User: How does a binder hold a site that mixes positively charged lysine and arginine side chains with exposed loop backbone and nonpolar proline and methionine? The target is a DUF3010 family protein from the Rhizobium/Agrobacterium group, and the binder is a 92-residue minibinder.

Target: MKTLGIELDSNRLCYVLASGSSPEDATVVGNGKLQIGETREADDVRKFSAELADLVQSLAPDRIAVKAKPENGQMRAGAAALKMEAILVAKTVCDVYFLTPQRLKRIEDNGELFAYLQGAWKAAIGGFDPPKKKPAAKGKAKAK

Starting binder: MTELERIVEEIEEEIDELFEYADDEEDYEYAFYSLFDFIDYKINQADEEIQRKLRRVKRDGMNYLRRLVREGGFPQGRKKIVEEAKRIARSA

The predicted pose of the binder on its target:
Amino acid sequence: MKTLGIELDSNRLCYVLASGSSPEDATVVGNGKLQIGETREADDVRKFSAELADLVQSLAPDRIAVKAKPENGQMRAGAAALKMEAILVAKTVCDVYFLTPQRLKRIEDNGELFAYLQGAWKAAIGGFDPPKKKPAAKGKAKAK
Amino acid sequence: MTELERIVEEIEEEIDELFEYADDEEDYEYAFYSLFDFIDYKINQADEEIQRKLRRVKRDGMNYLRRLVREGGFPQGRKKIVEEAKRIARSA
């Protein structure tokens, strides 16, 4: 199973693709980042949206897991992060789960990854055992 | 089951998910703010009578969080906090 872990921070989407039968056996088979430009400029949004769609298609994950942040309050996600989150949900071709930070903080860093990828790594590992509620986006539909 | 009762059940399920593994004040603050976002989504989809009741639930939840922070009430806390959050939701 391949789980794509995502952390959205500022204007950056960081990702790790983990492959394995369990959290304990999972290995990194892809990683990187995308960046959105000005979120009120159509060309910047379209570029990010196209890059994200191409990335998800290329990586072909069975599941996407995103580190969740609230939309309001002192711990809220920034505006660019929320907009990238919305684009991700709209573009997905597989189940998307939002995982709480407290669920993910129990997961150890992967020493083979740079620091900026650790949140995405933890999301990928958490995605092997998602919460029992329904995913944020619907099931394994094949895009045409 | 009424529309309100269905929404309250969904809120209670969300509480279970959001508060899972919470163990310090920051975790509880995260869980409550995320719960308030969830309640706002339900408000935005509901008719006026249900909106009014859910706004009261949100207000009561916010007041409870403020008390927890002010009084330092977390040490034995997750089971009791979850039970109280659910009681507030059911009071709708």

Expert: Polar groups need partners to replace the water they lose, while nonpolar surfaces need a close fit. The binder approaches the site with its first two helices and the loop between them. All structures and binding changes here are computed predictions, not measurements. Each design is compared with the parent sequence, meaning the best one so far.

User: In binder helix 2, E26 rests against target M75 and A31 grazes target Q102. Predict the consequence of E26R/A31L for target engagement.

Expert: Probably weaker engagement, so the parent sequence stays. No reliable bound arrangement emerges. Reversing a charge near a basic site could hurt, as could leucine's bulk, but their effects cannot be separated.

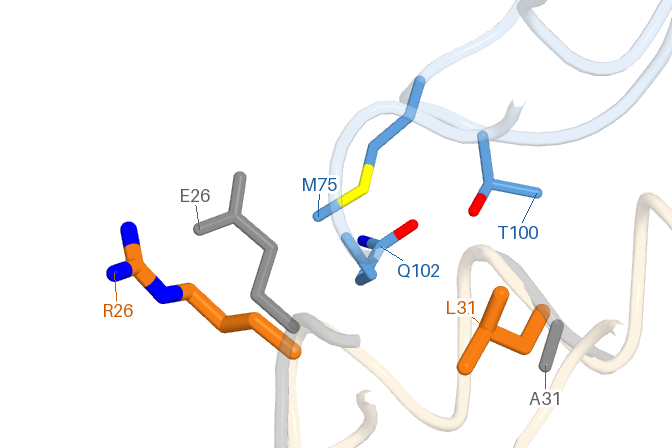
E26R/A31L near target M75, T100 and Q102, with old side chains gray, new ones orange and target residues blue. Dashes in these pictures mark polar contacts in a single prediction; only those that persist from model to model count as bonds in the text.

User: Binder D27, in helix 2, lies against target Q102 and forms a salt bridge with target K105. How does D27Q stack up against the parent sequence?

Expert: Behind it in predicted binding, with no dependable placement on the target. Glutamine can hydrogen bond but has no charge, which suggests that the attraction to target K105 matters here.

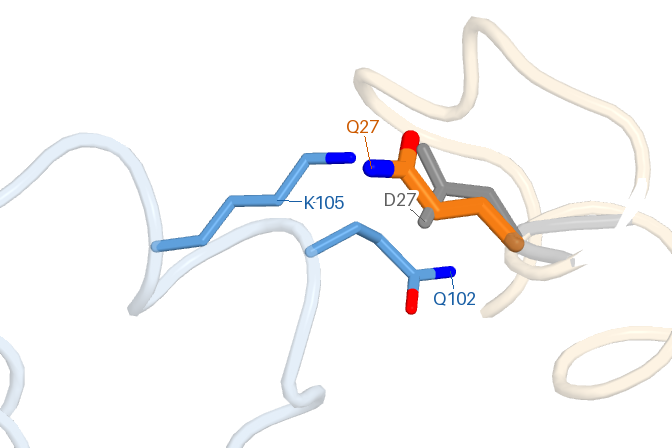
D27Q overlaid on the parent's pose, with target Q102 and K105.

User: Binder loop residue D24 also pairs with target K105, while D37 in helix 2 hydrogen bonds to target N72 and the backbone of target E71. Does D24N/D37N weaken or strengthen the association?

Expert: It is predicted to weaken it, and the new contacts are uncertain. Asparagine keeps aspartate's size but removes the charge and replaces an accepting oxygen with a donor group. Either position could account for the loss.

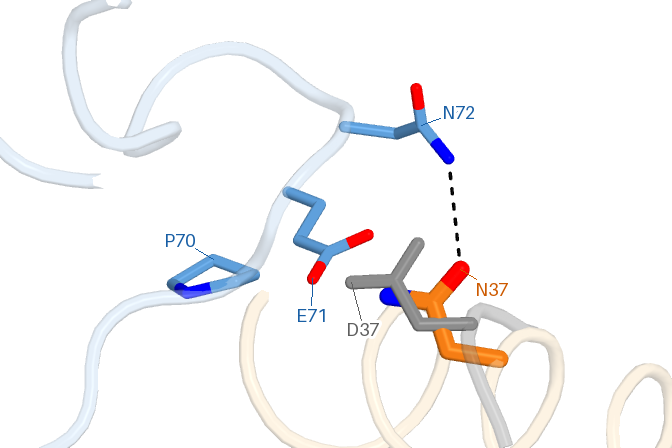
D37N with target P70, E71 and N72.

User: I7, in binder helix 1, has no lasting contact with the target. What should I7V do to engagement?

Expert: Probably nothing, and it is not kept. Valine also stays clear of the target. Binder E14 and E17 lose their contacts with target K133 without evident cost, hinting that this edge of the interface is forgiving.

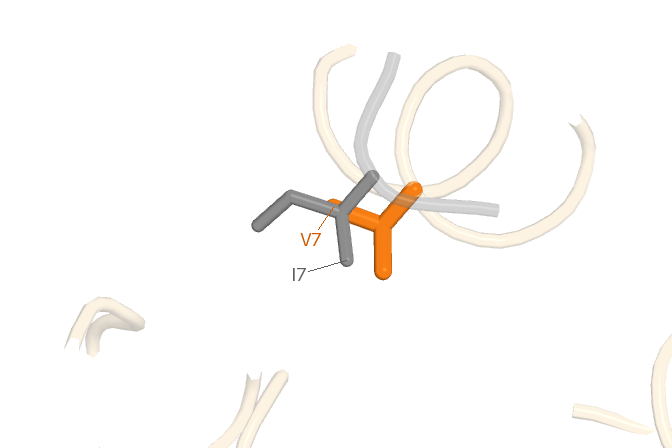
I7V, with no target residue close enough to draw.

User: L18, in the same helix, makes a backbone hydrogen bond to target Q102. How does L18V compare with the parent sequence?

Expert: Roughly level in modelled binding, so leucine stays. The bond survives, as suits an interaction made through the backbone. Binder Y21 loses its hydrogen bond to target R106, which therefore seems dispensable.

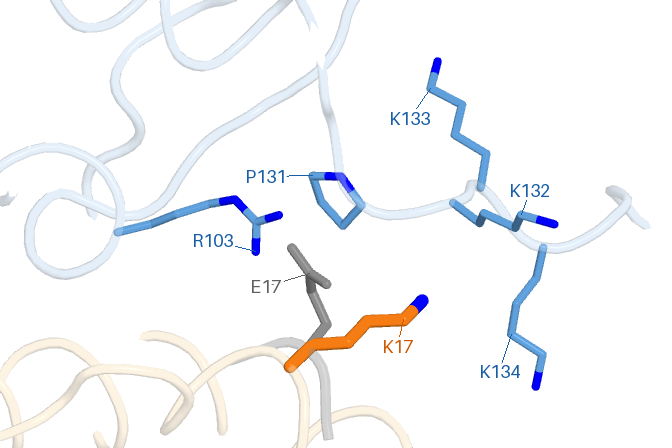
E17K with target R103, P131, K132, K133 and K134.

User: That skips a design that comes between I7V and L18V. Binder E17, in helix 1, lies against target P131 and K133, and E26 against target M75. Does E17K/E26K strengthen or weaken the association?

Expert: The prediction is that it weakens it, leaving no trustworthy pose. Turning acids into lysines plausibly brings repulsion from this basic site, though neither mutation is tested alone. The parent sequence is therefore unchanged when L18V is made.

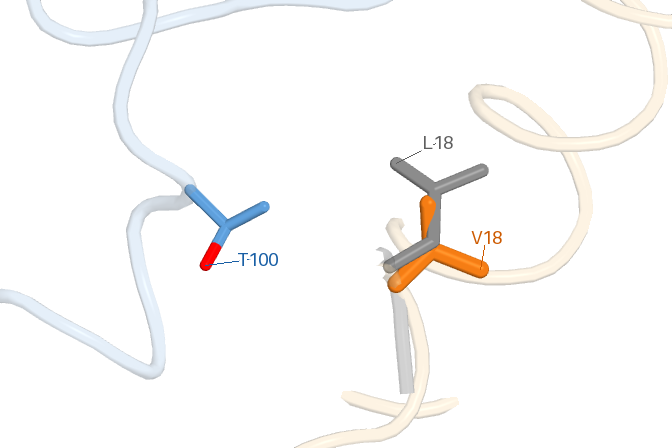
L18V with target T100.

User: Binder loop residue Y21 lies across target Q102, R103 and R106. Predict the effect of Y21D on engagement.

Expert: Probably weaker engagement, and no clear binding mode remains. An acid might seem suited to nearby arginines, but aspartate is short and gives up the ring's broad surface. Packing appears more valuable here than added charge.

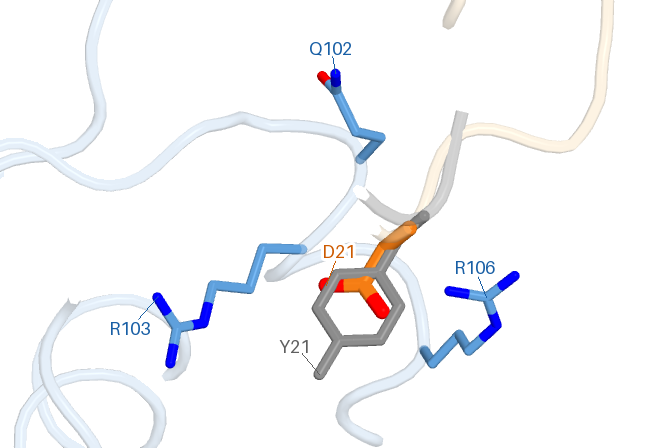
Y21D with target Q102, R103 and R106.

User: E29, in binder helix 2, only brushes target Q74 and M75. Where does E29M stand against the parent sequence?

Expert: Ahead of it in predicted binding, so E29M is carried forward. The new methionine settles against target M75. A flexible nonpolar chain likely suits that neighbor better than a carboxylate, which prefers to stay in water.

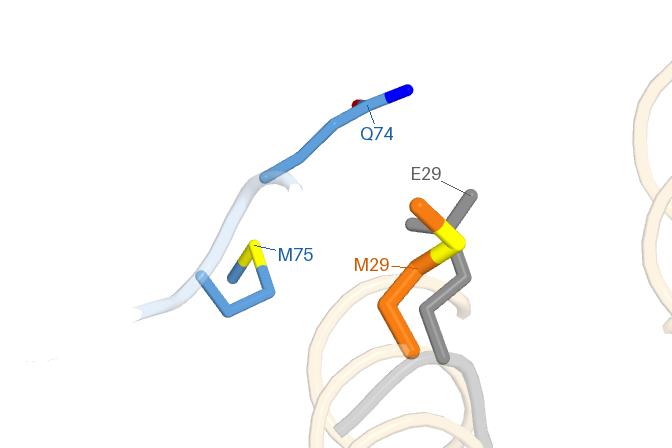
E29M with target Q74 and M75.

User: D23, in the binder's loop, forms a salt bridge with target K105. Does D23Y tighten or loosen the association?

Expert: It is expected to do neither, and is not adopted. Tyrosine finds no steady partner, while binder D37 gains contact with target P70. Binder D24 and D27 may be enough to satisfy the lysine.

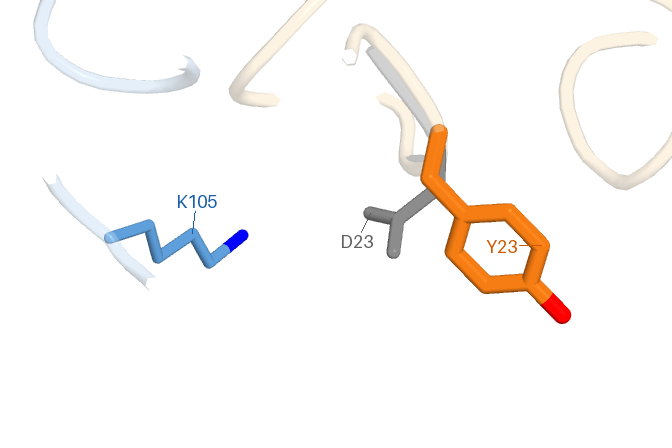
D23Y with target K105.

User: Binder Y21 covers target Q102, R103 and R106, and Y30 in helix 2 sits against target P70, M75 and P101. What follows for engagement from Y21V/Y30L?

Expert: Probably weaker engagement, so both tyrosines stay. The binder shifts: V21 meets target Q102, K105 and R106, with a backbone hydrogen bond to K105, and L30 keeps target P70 and M75 but misses P101. Binder L18 trades its bond to target Q102 for contact with T100, while binder E17 leaves target P131 and binder E20 loses its salt bridge to target R103. Smaller side chains may seat the binder less well, though neither can be singled out.

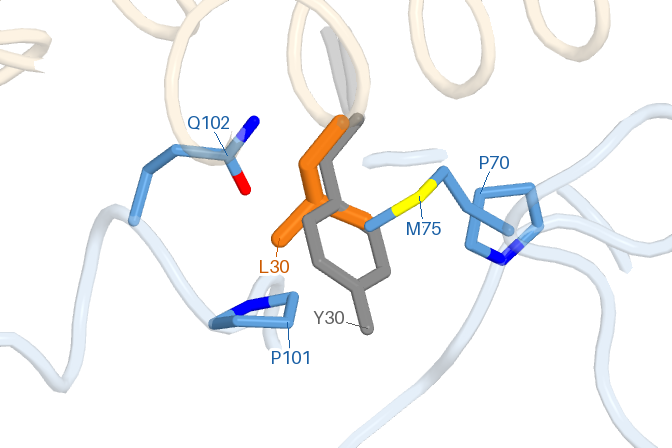
Y30L with target P70, M75, P101 and Q102.

User: Returning to binder D23 and its bridge to target K105, how does D23Q measure up?

Expert: About level with the parent sequence in computed binding, and not retained. Glutamine makes no persistent target contact. With both tyrosine and glutamine tolerated, this particular salt bridge appears to contribute little.

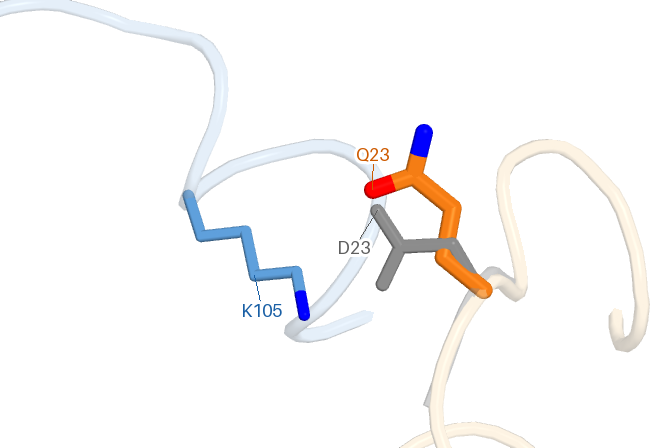
D23Q with target K105.

User: Binder D27 touches target Q102 and pairs with that same lysine. Does D27R weaken or strengthen the association?

Expert: It weakens it greatly in the prediction, and no credible pose is found. Arginine would put bulk and positive charge beside target K105. Together with D27Q, this points to a need for an acid at position 27.

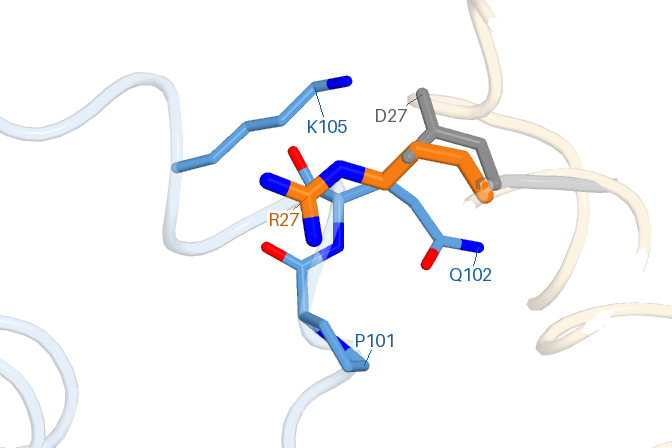
D27R overlaid on the parent's pose, with target P101, Q102 and K105.

User: Binder Y21 rests on target Q102, R103 and R106, and D37 bonds to target E71 and N72. Predict engagement for Y21D/D37E.

Expert: Probably far weaker, with the contacts unresolved. Y21D is already unfavorable alone, and glutamate's extra length could misalign the hydrogen bonds at position 37. That remains conjecture, because D37E is not isolated and the parent sequence has since changed.

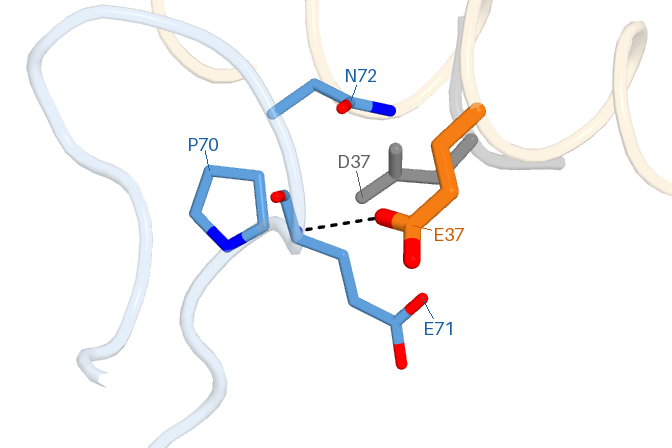
D37E with target P70, E71 and N72.

User: In the binder's loops, A22 skims target Q102 and P75 has no stable target contact. How does A22V/P75A fare against the parent sequence?

Expert: Ahead in predicted binding, and both mutations are kept. V22 still only skims target Q102, and A75 makes no steady contact. Binder D23 loses its bridge to target K105, and binder E26 leaves target M75. The contacts do not explain the gain, and neither mutation can take sole credit.

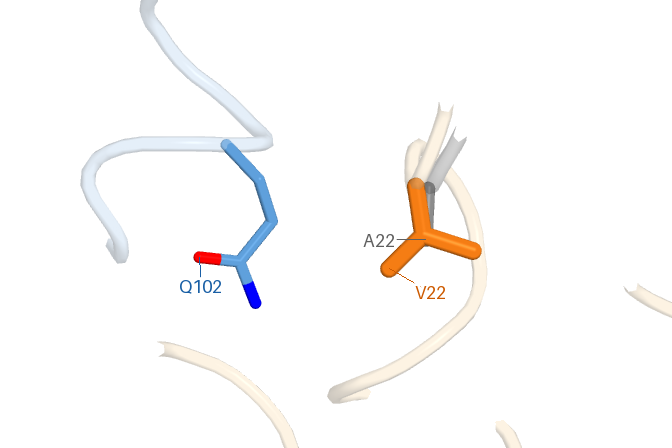
A22V with target Q102, the old binder overlaid on the new pose.

User: S34, in binder helix 2, scarcely reaches target P70. Does S34F strengthen or weaken the association?

Expert: It is predicted to strengthen it, and joins the parent sequence. Phenylalanine lies against target A68, K69, P70, T100 and P101, apparently filling space between two stretches of the target that serine leaves open. Target M75 also regains contact with binder E26 and loses it with binder Y33.

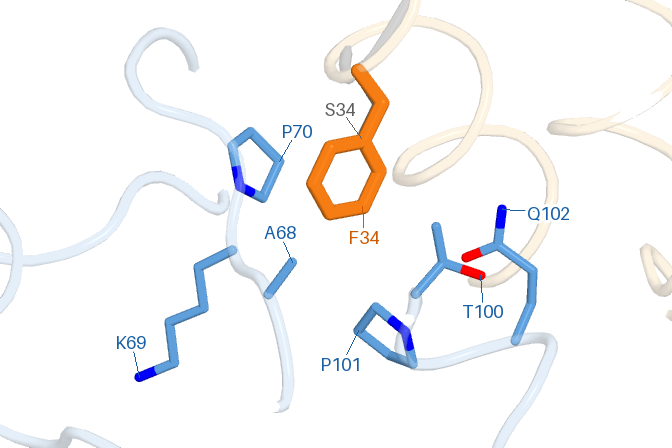
S34F with target A68, K69, P70, T100, P101 and Q102.

User: Binder Y30 sits against target P70, M75 and P101. What is the likely consequence of Y30I for engagement?

Expert: Probably weaker engagement, so tyrosine stays. Isoleucine holds only target M75, losing the prolines. The shorter, branched chain seems unable to span this patch, consistent with leucine missing target P101 in Y21V/Y30L.

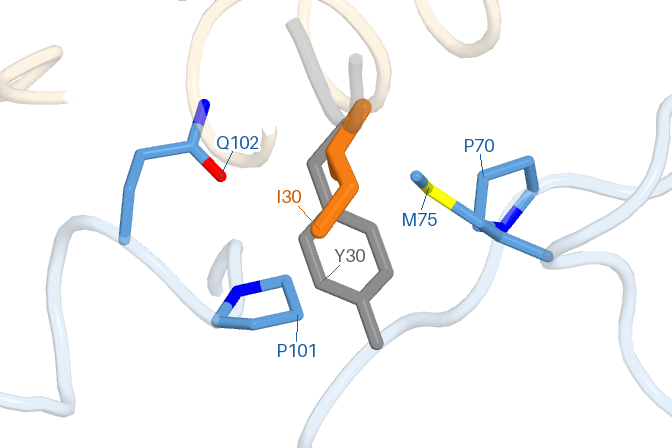
Y30I with target P70, M75, P101 and Q102.

User: Which design is best overall?

Expert: The one carrying A22V/E29M/S34F/P75A, whose predicted binding is far better than that of the start and whose interface is modelled with confidence.

Final binder: MTELERIVEEIEEEIDELFEYVDDEEDYMYAFYFLFDFIDYKINQADEEIQRKLRRVKRDGMNYLRRLVREGGFAQGRKKIVEEAKRIARSA

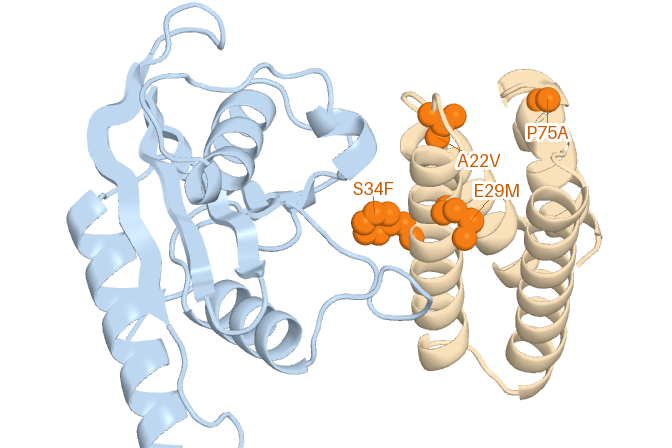
The final complex, with the target pale blue, the binder pale orange and side chains that differ from the start as orange spheres.

User: What does this target want from a binder?

Expert: The predictions favor broad nonpolar packing from binder helix 2: aromatic rings at positions 30 and 34 over target P70 and P101, and methionine at 29 against target M75. In the binder's loop, they favor tyrosine at 21 across target Q102, R103 and R106. Binder V22 and A75 are favored as a pair, for reasons that remain unclear.

Around that packing, the clearest polar preference is an acid at binder position 27, facing target K105. Binder D24, beside the same lysine, and D37, bonding to target E71 and N72, look worth keeping, although the evidence comes only from combined mutations. Binder position 23 tolerates losing its charge, and positions 7 and 18 accept valine. The predictions argue against shrinking the rings at 21 and 30, neutralizing position 27, or replacing interface acids with lysine or arginine.